A binder for this site has to satisfy several kinds of chemistry at once. The target, a CobQ/CobB/MinD/ParA nucleotide binding domain-containing protein from Eubacteriales, presents a glycine-rich loop with exposed backbone, patches of aromatic and aliphatic side chains, and charges of both signs. Covering the greasy parts risks burying polar groups without a partner.

Target sequence: MEGHMQAKRVTLFAGHYGSGKTNVAVNFALHLAGQGKTVALADMDIVNPYYRSKDSSKDLENAGVKVIASAYANTNVDVPALPQEMYSVTEDTSRYAVLDVGGDDRGALALGRYAPAILQENDYHMVYVFNASRPLSRTAEAALEIMHEIEAAGGIPFTAIVNNTNLGKETDWETVAASHKEAEKLSQISGLPLLFTSVEKSVLPPEYRENEAYFPLTLQKTIW

Starting binder, a 64-residue helical minibinder: MTREEGIALLIAFYDAEDPSEVTRRLSDEEAQALAAFNNSDEGQEAIEELFEEEPEYKEAMLNR

All structures and changes in binding described here were computed, and none was measured. Every edit was made in the binder, on the best sequence up to that point, called the working design.

## Design 1: N39H/F51H

Predicted binding dropped with N39H/F51H. In helix 3 of the binder, N39 had hydrogen-bonded through its backbone to target R52 and rested against target S70, while F51 in helix 4 lay against target W224. The variant could not be placed reliably. A more polar ring may have suited the tryptophan less well, but neither edit was tested alone.

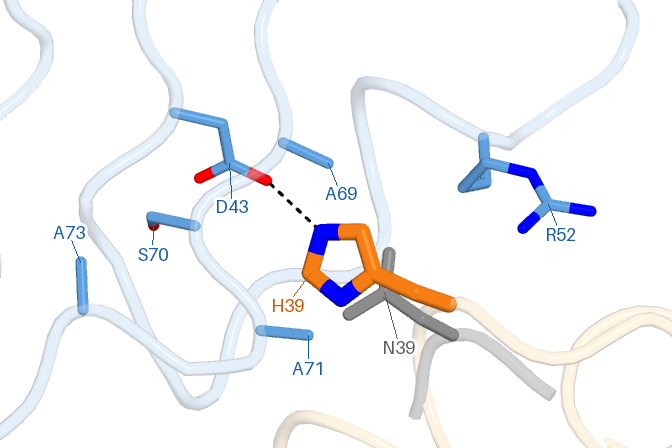
N39H near target R52, S70 and A71, with the old side chain gray, the new one orange and target residues blue. Dashes in these pictures mark polar contacts in a single prediction; the text follows the consensus of the predictions, so the two can differ.

## Design 2: R24Q/N63R

Much weaker binding was computed for R24Q/N63R. R24 in helix 2 had formed salt bridges with target D105 and E149, which neutral glutamine cannot do. N63 in helix 5 had bonded backbone to backbone with target G20, where a long arginine might be hard to accommodate. With no dependable model of the complex, both explanations remained tentative.

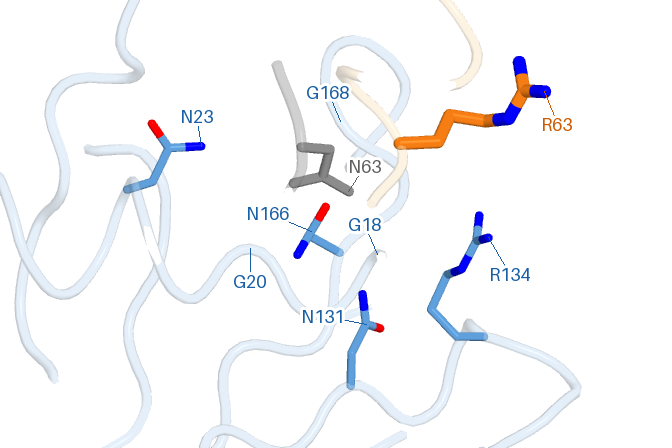
N63R, laid onto the earlier design's pose, near target G20, N23, R134 and N166.

## Design 3: S20Q

Adding S20Q was expected to weaken binding. The small serine in helix 2 had sat against target D104 and hydrogen-bonded to it. The variant's position on the target was uncertain; possibly the longer glutamine could not reproduce that close contact in this version of the interface.

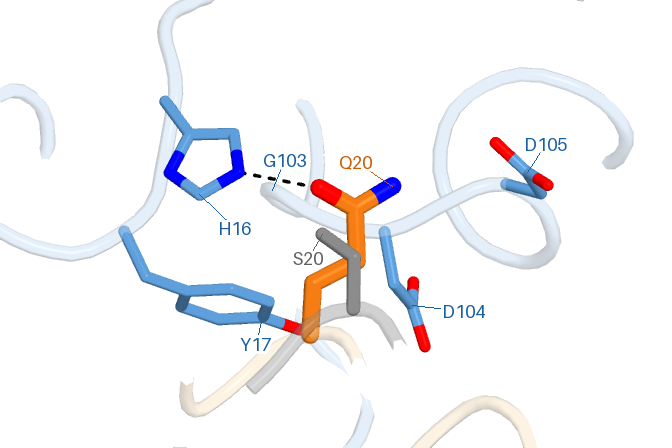
S20Q with target H16, Y17, G103, D104 and D105.

## Design 4: K58F

With K58F, the binder was predicted to underperform the working design. K58 in helix 5 had donated a hydrogen bond to the backbone of target W224. Phenylalanine has neither a donor nor a charge, and may have been a poor match for this polar spot, although no trustworthy structure emerged to show it.

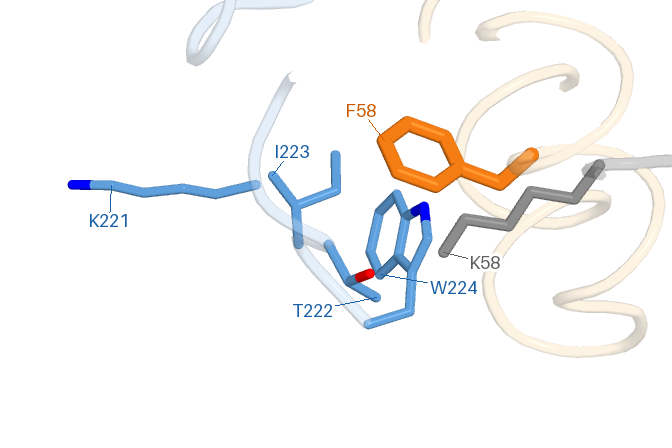
K58F beside target K221, T222, I223 and W224.

## Design 5: N39D/R64W

The sequence containing N39D/R64W was modelled to bind about as tightly as the working design, which stayed unchanged. D39 made a salt bridge with target R52, in place of the asparagine's backbone bond. At the binder's C-terminus, W64 kept the backbone bonds to target G20 and K21 and added contact with target Y17 and N48. These gains may have been offset elsewhere, as binder K58 lost its bond to target W224 and binder L62 left target T222.

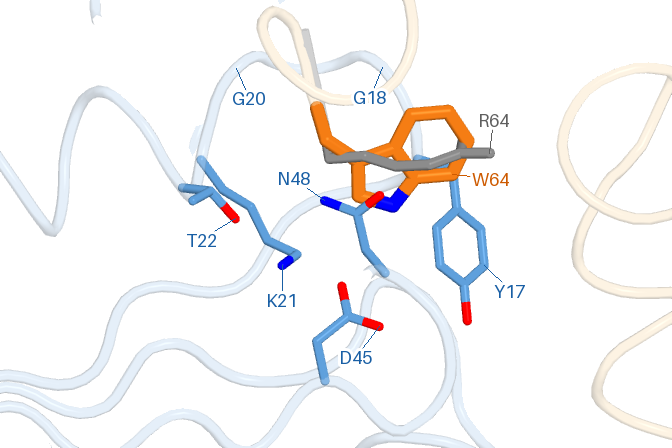
R64W among target Y17, G20, K21 and N48.

## Design 6: E59F

Predicted binding stayed about level with E59F, and the edit was not kept. E59 in helix 5 had formed a salt bridge with target K169, whereas the phenylalanine found no lasting partner. Binder Q32 gained contacts with target Y72 and A73, while binder K58 and L62 lost hydrogen bonds. The salt bridge therefore seemed dispensable.

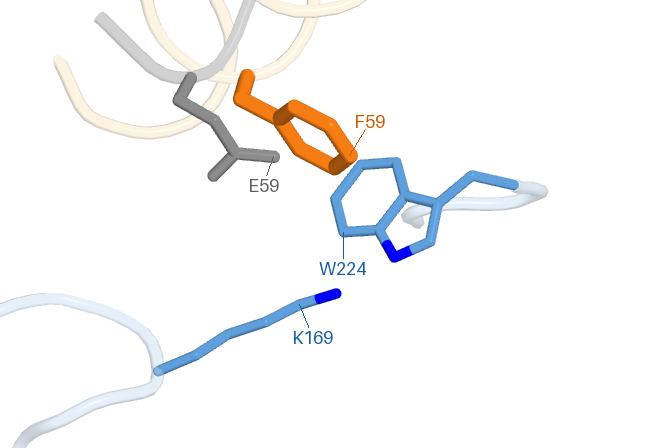
E59F with target K169 and W224.

## Design 7: F13M/L62T

Weaker binding was computed for F13M/L62T. F13 in helix 1 had nestled against target Y17 and V47. L62 in helix 5 had touched target K221 and T222, with its backbone bonded to target N23. No reliable complex was obtained. Giving up a flat aromatic ring or shortening leucine to a polar threonine could each have cost hydrophobic contact.

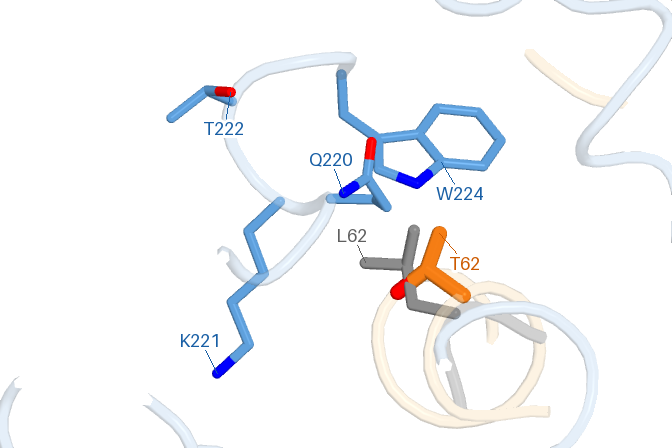
L62T near target Q220, K221, T222 and W224.

## Design 8: S27F/K58R

Adding S27F/K58R was expected to make binding much weaker. S27, in the loop before helix 3, had bonded through its backbone to target R106, and K58 to the backbone of target W224. Arginine preserves lysine's charge, so the bulky ring in the loop was the more drastic chemical change. The binding mode was unresolved, however, and the loss could not be assigned to either edit.

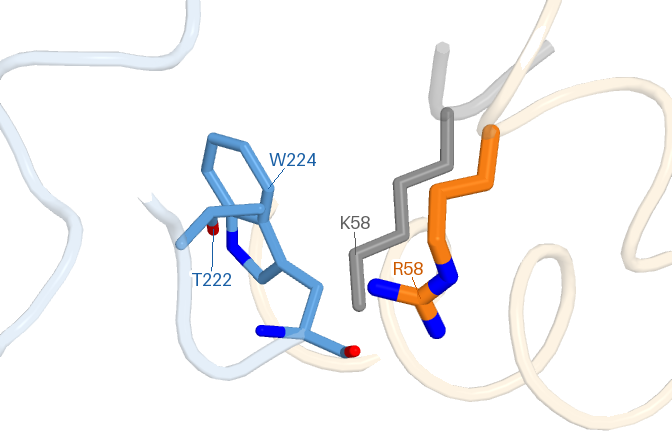
K58R, laid onto the earlier design's pose, beside target T222 and W224.

## Design 9: D18E/R24F

The D18E/R24F binder fell far short of the working design in the prediction. D18, in the loop before helix 2, had touched target L136, and glutamate lengthened it without changing its charge. R24F removed the charge that paired with target D105 and E149. Both designs that replaced R24 fared badly, but each carried a second edit and neither gave a credible pose.

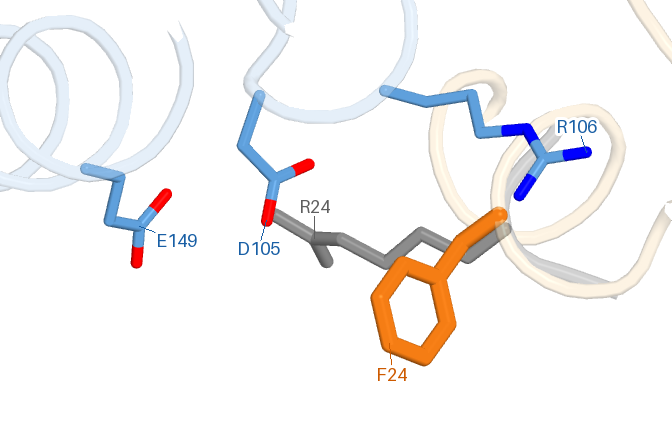
R24F, laid onto the earlier design's pose, near target D105, R106 and E149.

## Design 10: F51P

The sequence containing F51P was predicted to bind far more loosely. It lacked the ring that had met target W224, and it put proline, which cannot donate a backbone hydrogen bond, into helix 4. Distortion of the helix was a plausible cause, though the model was too uncertain to confirm it.

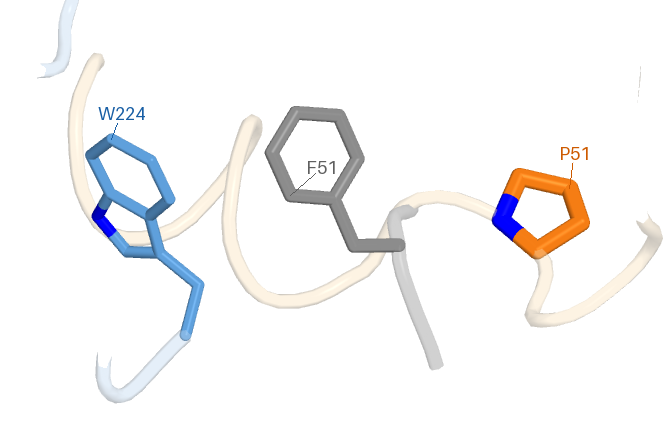
F51P, laid onto the earlier design's pose, with target W224.

## Design 11: S27E/A31T

Modelled binding was essentially unchanged with S27E/A31T, so the working design stood. Despite its negative charge, E27 only grazed target R106 and lacked the serine's backbone bond to it. In helix 3, T31 gave up the alanine's contacts with target I46 and Y72 and hydrogen-bonded to R106 instead, as did the backbone of binder T23. The arginine appeared to have exchanged partners for little net effect.

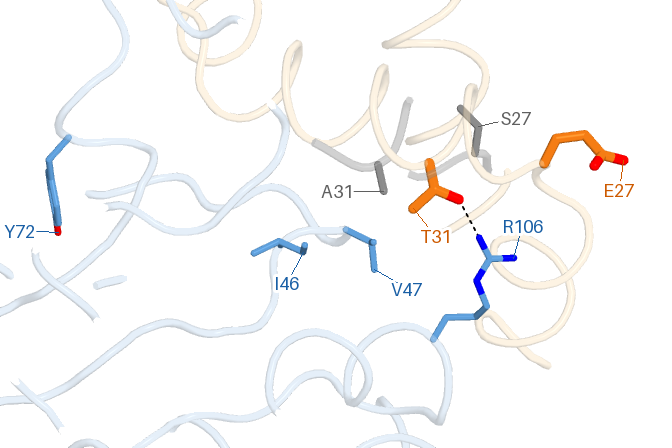
S27E and A31T with target I46, V47, Y72 and R106.

## Design 12: S20H/Q44F

The calculation for S20H/Q44F gave weaker binding. Histidine replaced the serine bonded to target D104, and phenylalanine replaced the helix 4 glutamine lying against target R52. Either ring could have crowded a polar contact, but the complex was too poorly defined to tell.

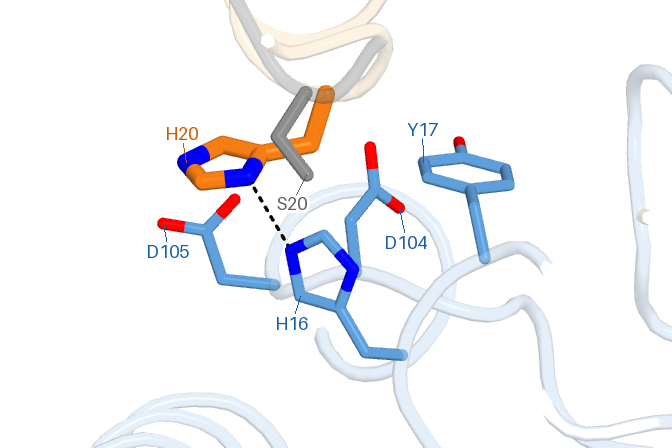
S20H near target H16, Y17, D104 and D105.

## Design 13: E59P

Adding E59P was predicted to weaken binding sharply, and it left no convincing pose. The salt bridge with target K169 was unlikely to be the reason, since E59F had removed it at no apparent cost. More probably, proline disturbed helix 5, which leads into the binder residues that meet the target's glycine-rich loop.

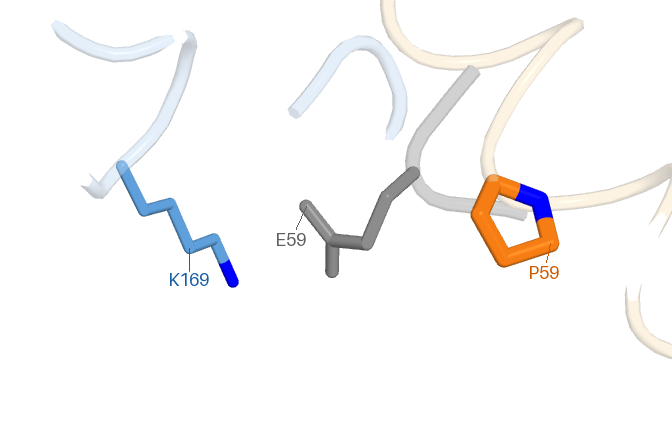
E59P with target K169.

## Design 14: A31G/N63R

A31G/N63R was assessed as a poorer predicted binder than the working design. Glycine removed the methyl group that had touched target I46 and Y72, and it tends to loosen helices. N63R again placed a long, charged side chain beside target G20. Its presence in two weaker designs cast suspicion on it, but it was never isolated and this variant also lacked a reliable structure.

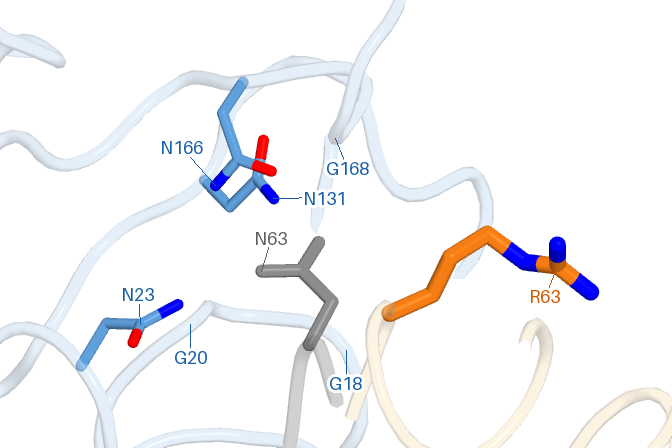
N63R near target G18, G20, N23 and N166.

## Design 15: Y14W/R64S

The sequence containing Y14W/R64S bound more tightly in the model and became the working design. Y14 in helix 1 had scarcely reached target V47, whereas the larger W14 lay against target P49, a natural partner for an aromatic face. S64 kept the backbone bonds to target G20 and K21, added one to target T22, and hydrogen-bonded to target N48. A small polar residue may have let the terminus settle into this loop, but the edits' shares of the gain were unknown.

Elsewhere, binder T23 gained contact with target Y17, while binder A35 and N38 lost theirs with target I46, and K58 lost its bond to target W224.

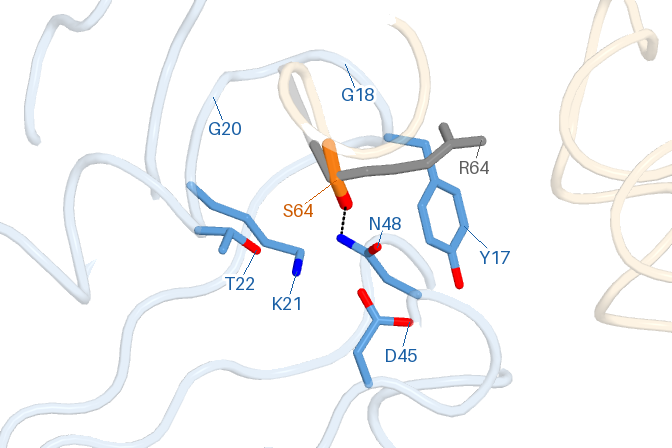
R64S among target G20, K21, T22 and N48.

## Design 16: T23K/S27D

Predicted binding fell with T23K/S27D, and both edits were dropped. T23 in helix 2 had touched target Y17 and R106 and hydrogen-bonded to target D104. K23 formed salt bridges with target D45 and D104, but binder S20 lost its hold on D104 and binder R24 its bridge to target E149. D27, like E27 before it, hardly engaged R106. The new charge pairs apparently did not repay the contacts they accompanied the loss of.

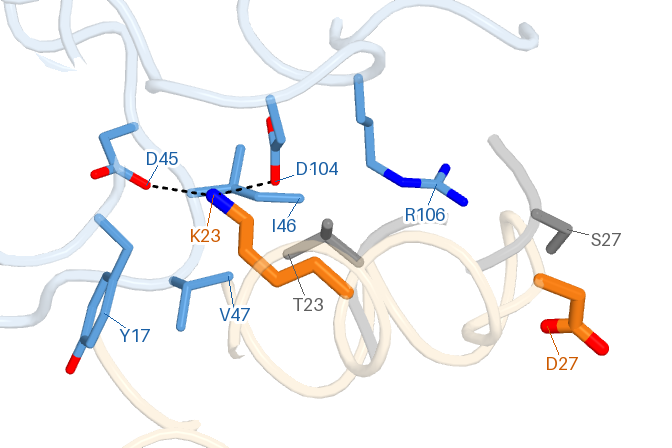
T23K and S27D with target Y17, D45, V47, D104 and R106.

## Design 17: S20Q/E59F

Tighter binding was computed for S20Q/E59F, and both edits were carried forward. In place of the serine's bond to target D104, Q20 lay against target H16 and Y17 and hydrogen-bonded to the backbone of target G103. F59 traded the bridge to target K169 for a largely hydrophobic seat among target G168, Q220, I223 and W224. Binder L10 also reached target P49, and the backbone of binder E17 bonded to target R134. R24 lost its salt bridges, so these were evidently not essential here.

On the starting binder, S20Q alone had been unfavorable and E59F neutral. Their value presumably depended on each other, on Y14W/R64S, or on both.

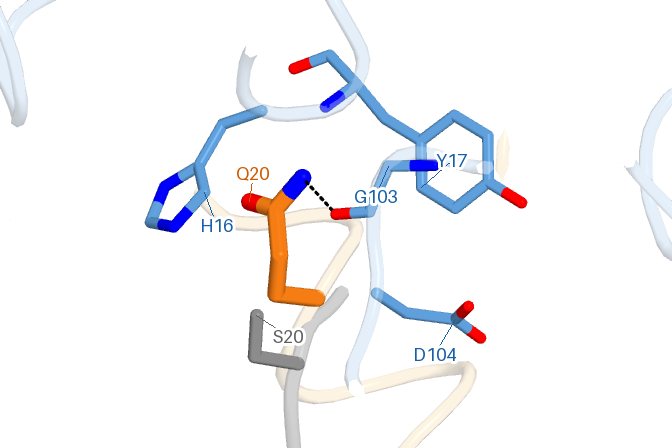
S20Q with target H16, Y17, G103 and D104.

## Design 18: K58R

Adding K58R was expected to tighten binding, and it was kept. By now K58 was forming a salt bridge with target D55 and touching target I223. Arginine retained both and also lay against D55, perhaps because its broad guanidinium group covers a carboxylate better. Binder M61 gained contact with D55, and the backbone of binder A16 bonded to target R134. The gain came despite binder E48 approaching the like-charged D55 and S64 losing its bond to target T22.

The same edit had been part of the much poorer design 8, but there it came with S27F and the lysine had a different partner.

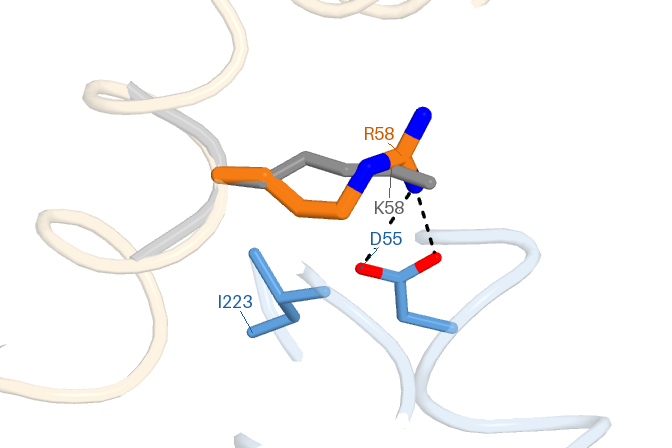
K58R with target D55 and I223.

## What the target favors

The best design was design 18, carrying Y14W/S20Q/K58R/E59F/R64S. It was predicted to bind far better than the starting binder, with a confidently modelled interface.

Final sequence: MTREEGIALLIAFWDAEDPQEVTRRLSDEEAQALAAFNNSDEGQEAIEELFEEEPEYRFAMLNS

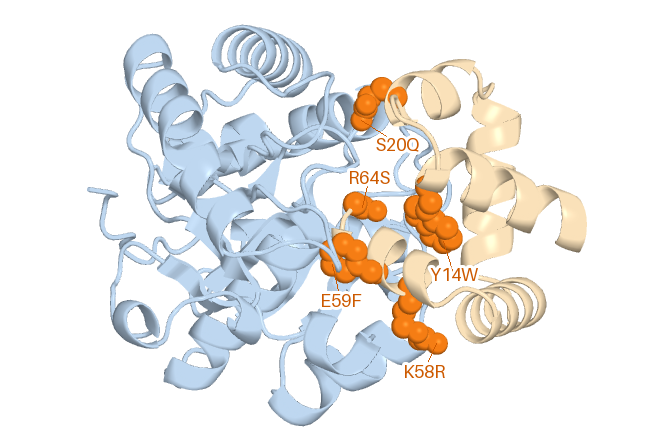
The whole final complex, with the target pale blue, the binder pale orange and side chains that differ from the start as orange spheres.

The predictions favored hydrophobic cover for target Y17, V47 and P49, supplied by binder L10, F13, W14, L34, I47 and M61. They also favored an aromatic residue at binder position 59, once it could reach target I223 and W224. In the glycine-rich loop, target G20, K21 and N23 were held by the backbone of binder residues 62 to 64, with a small hydrogen-bonding side chain at 64 in the best design.

Among the polar contacts, the clearest preference was arginine at binder position 58 opposite target D55, the only retained edit whose benefit was isolated. The final model also paired binder Q20 with target G103, T23 with target D104, and N39 with target R52. Target R106 was held by binder D28 and nearby backbone.

The predictions argued against proline in helices 4 and 5 and phenylalanine at 58. Less firmly, because the edits came in pairs, they argued against arginine at 63, lysine at 23, and replacing F13, R24, S27 or L62. New salt bridges did not by themselves ensure better predicted binding, and an edit that was unhelpful in one sequence could belong to an improvement in another.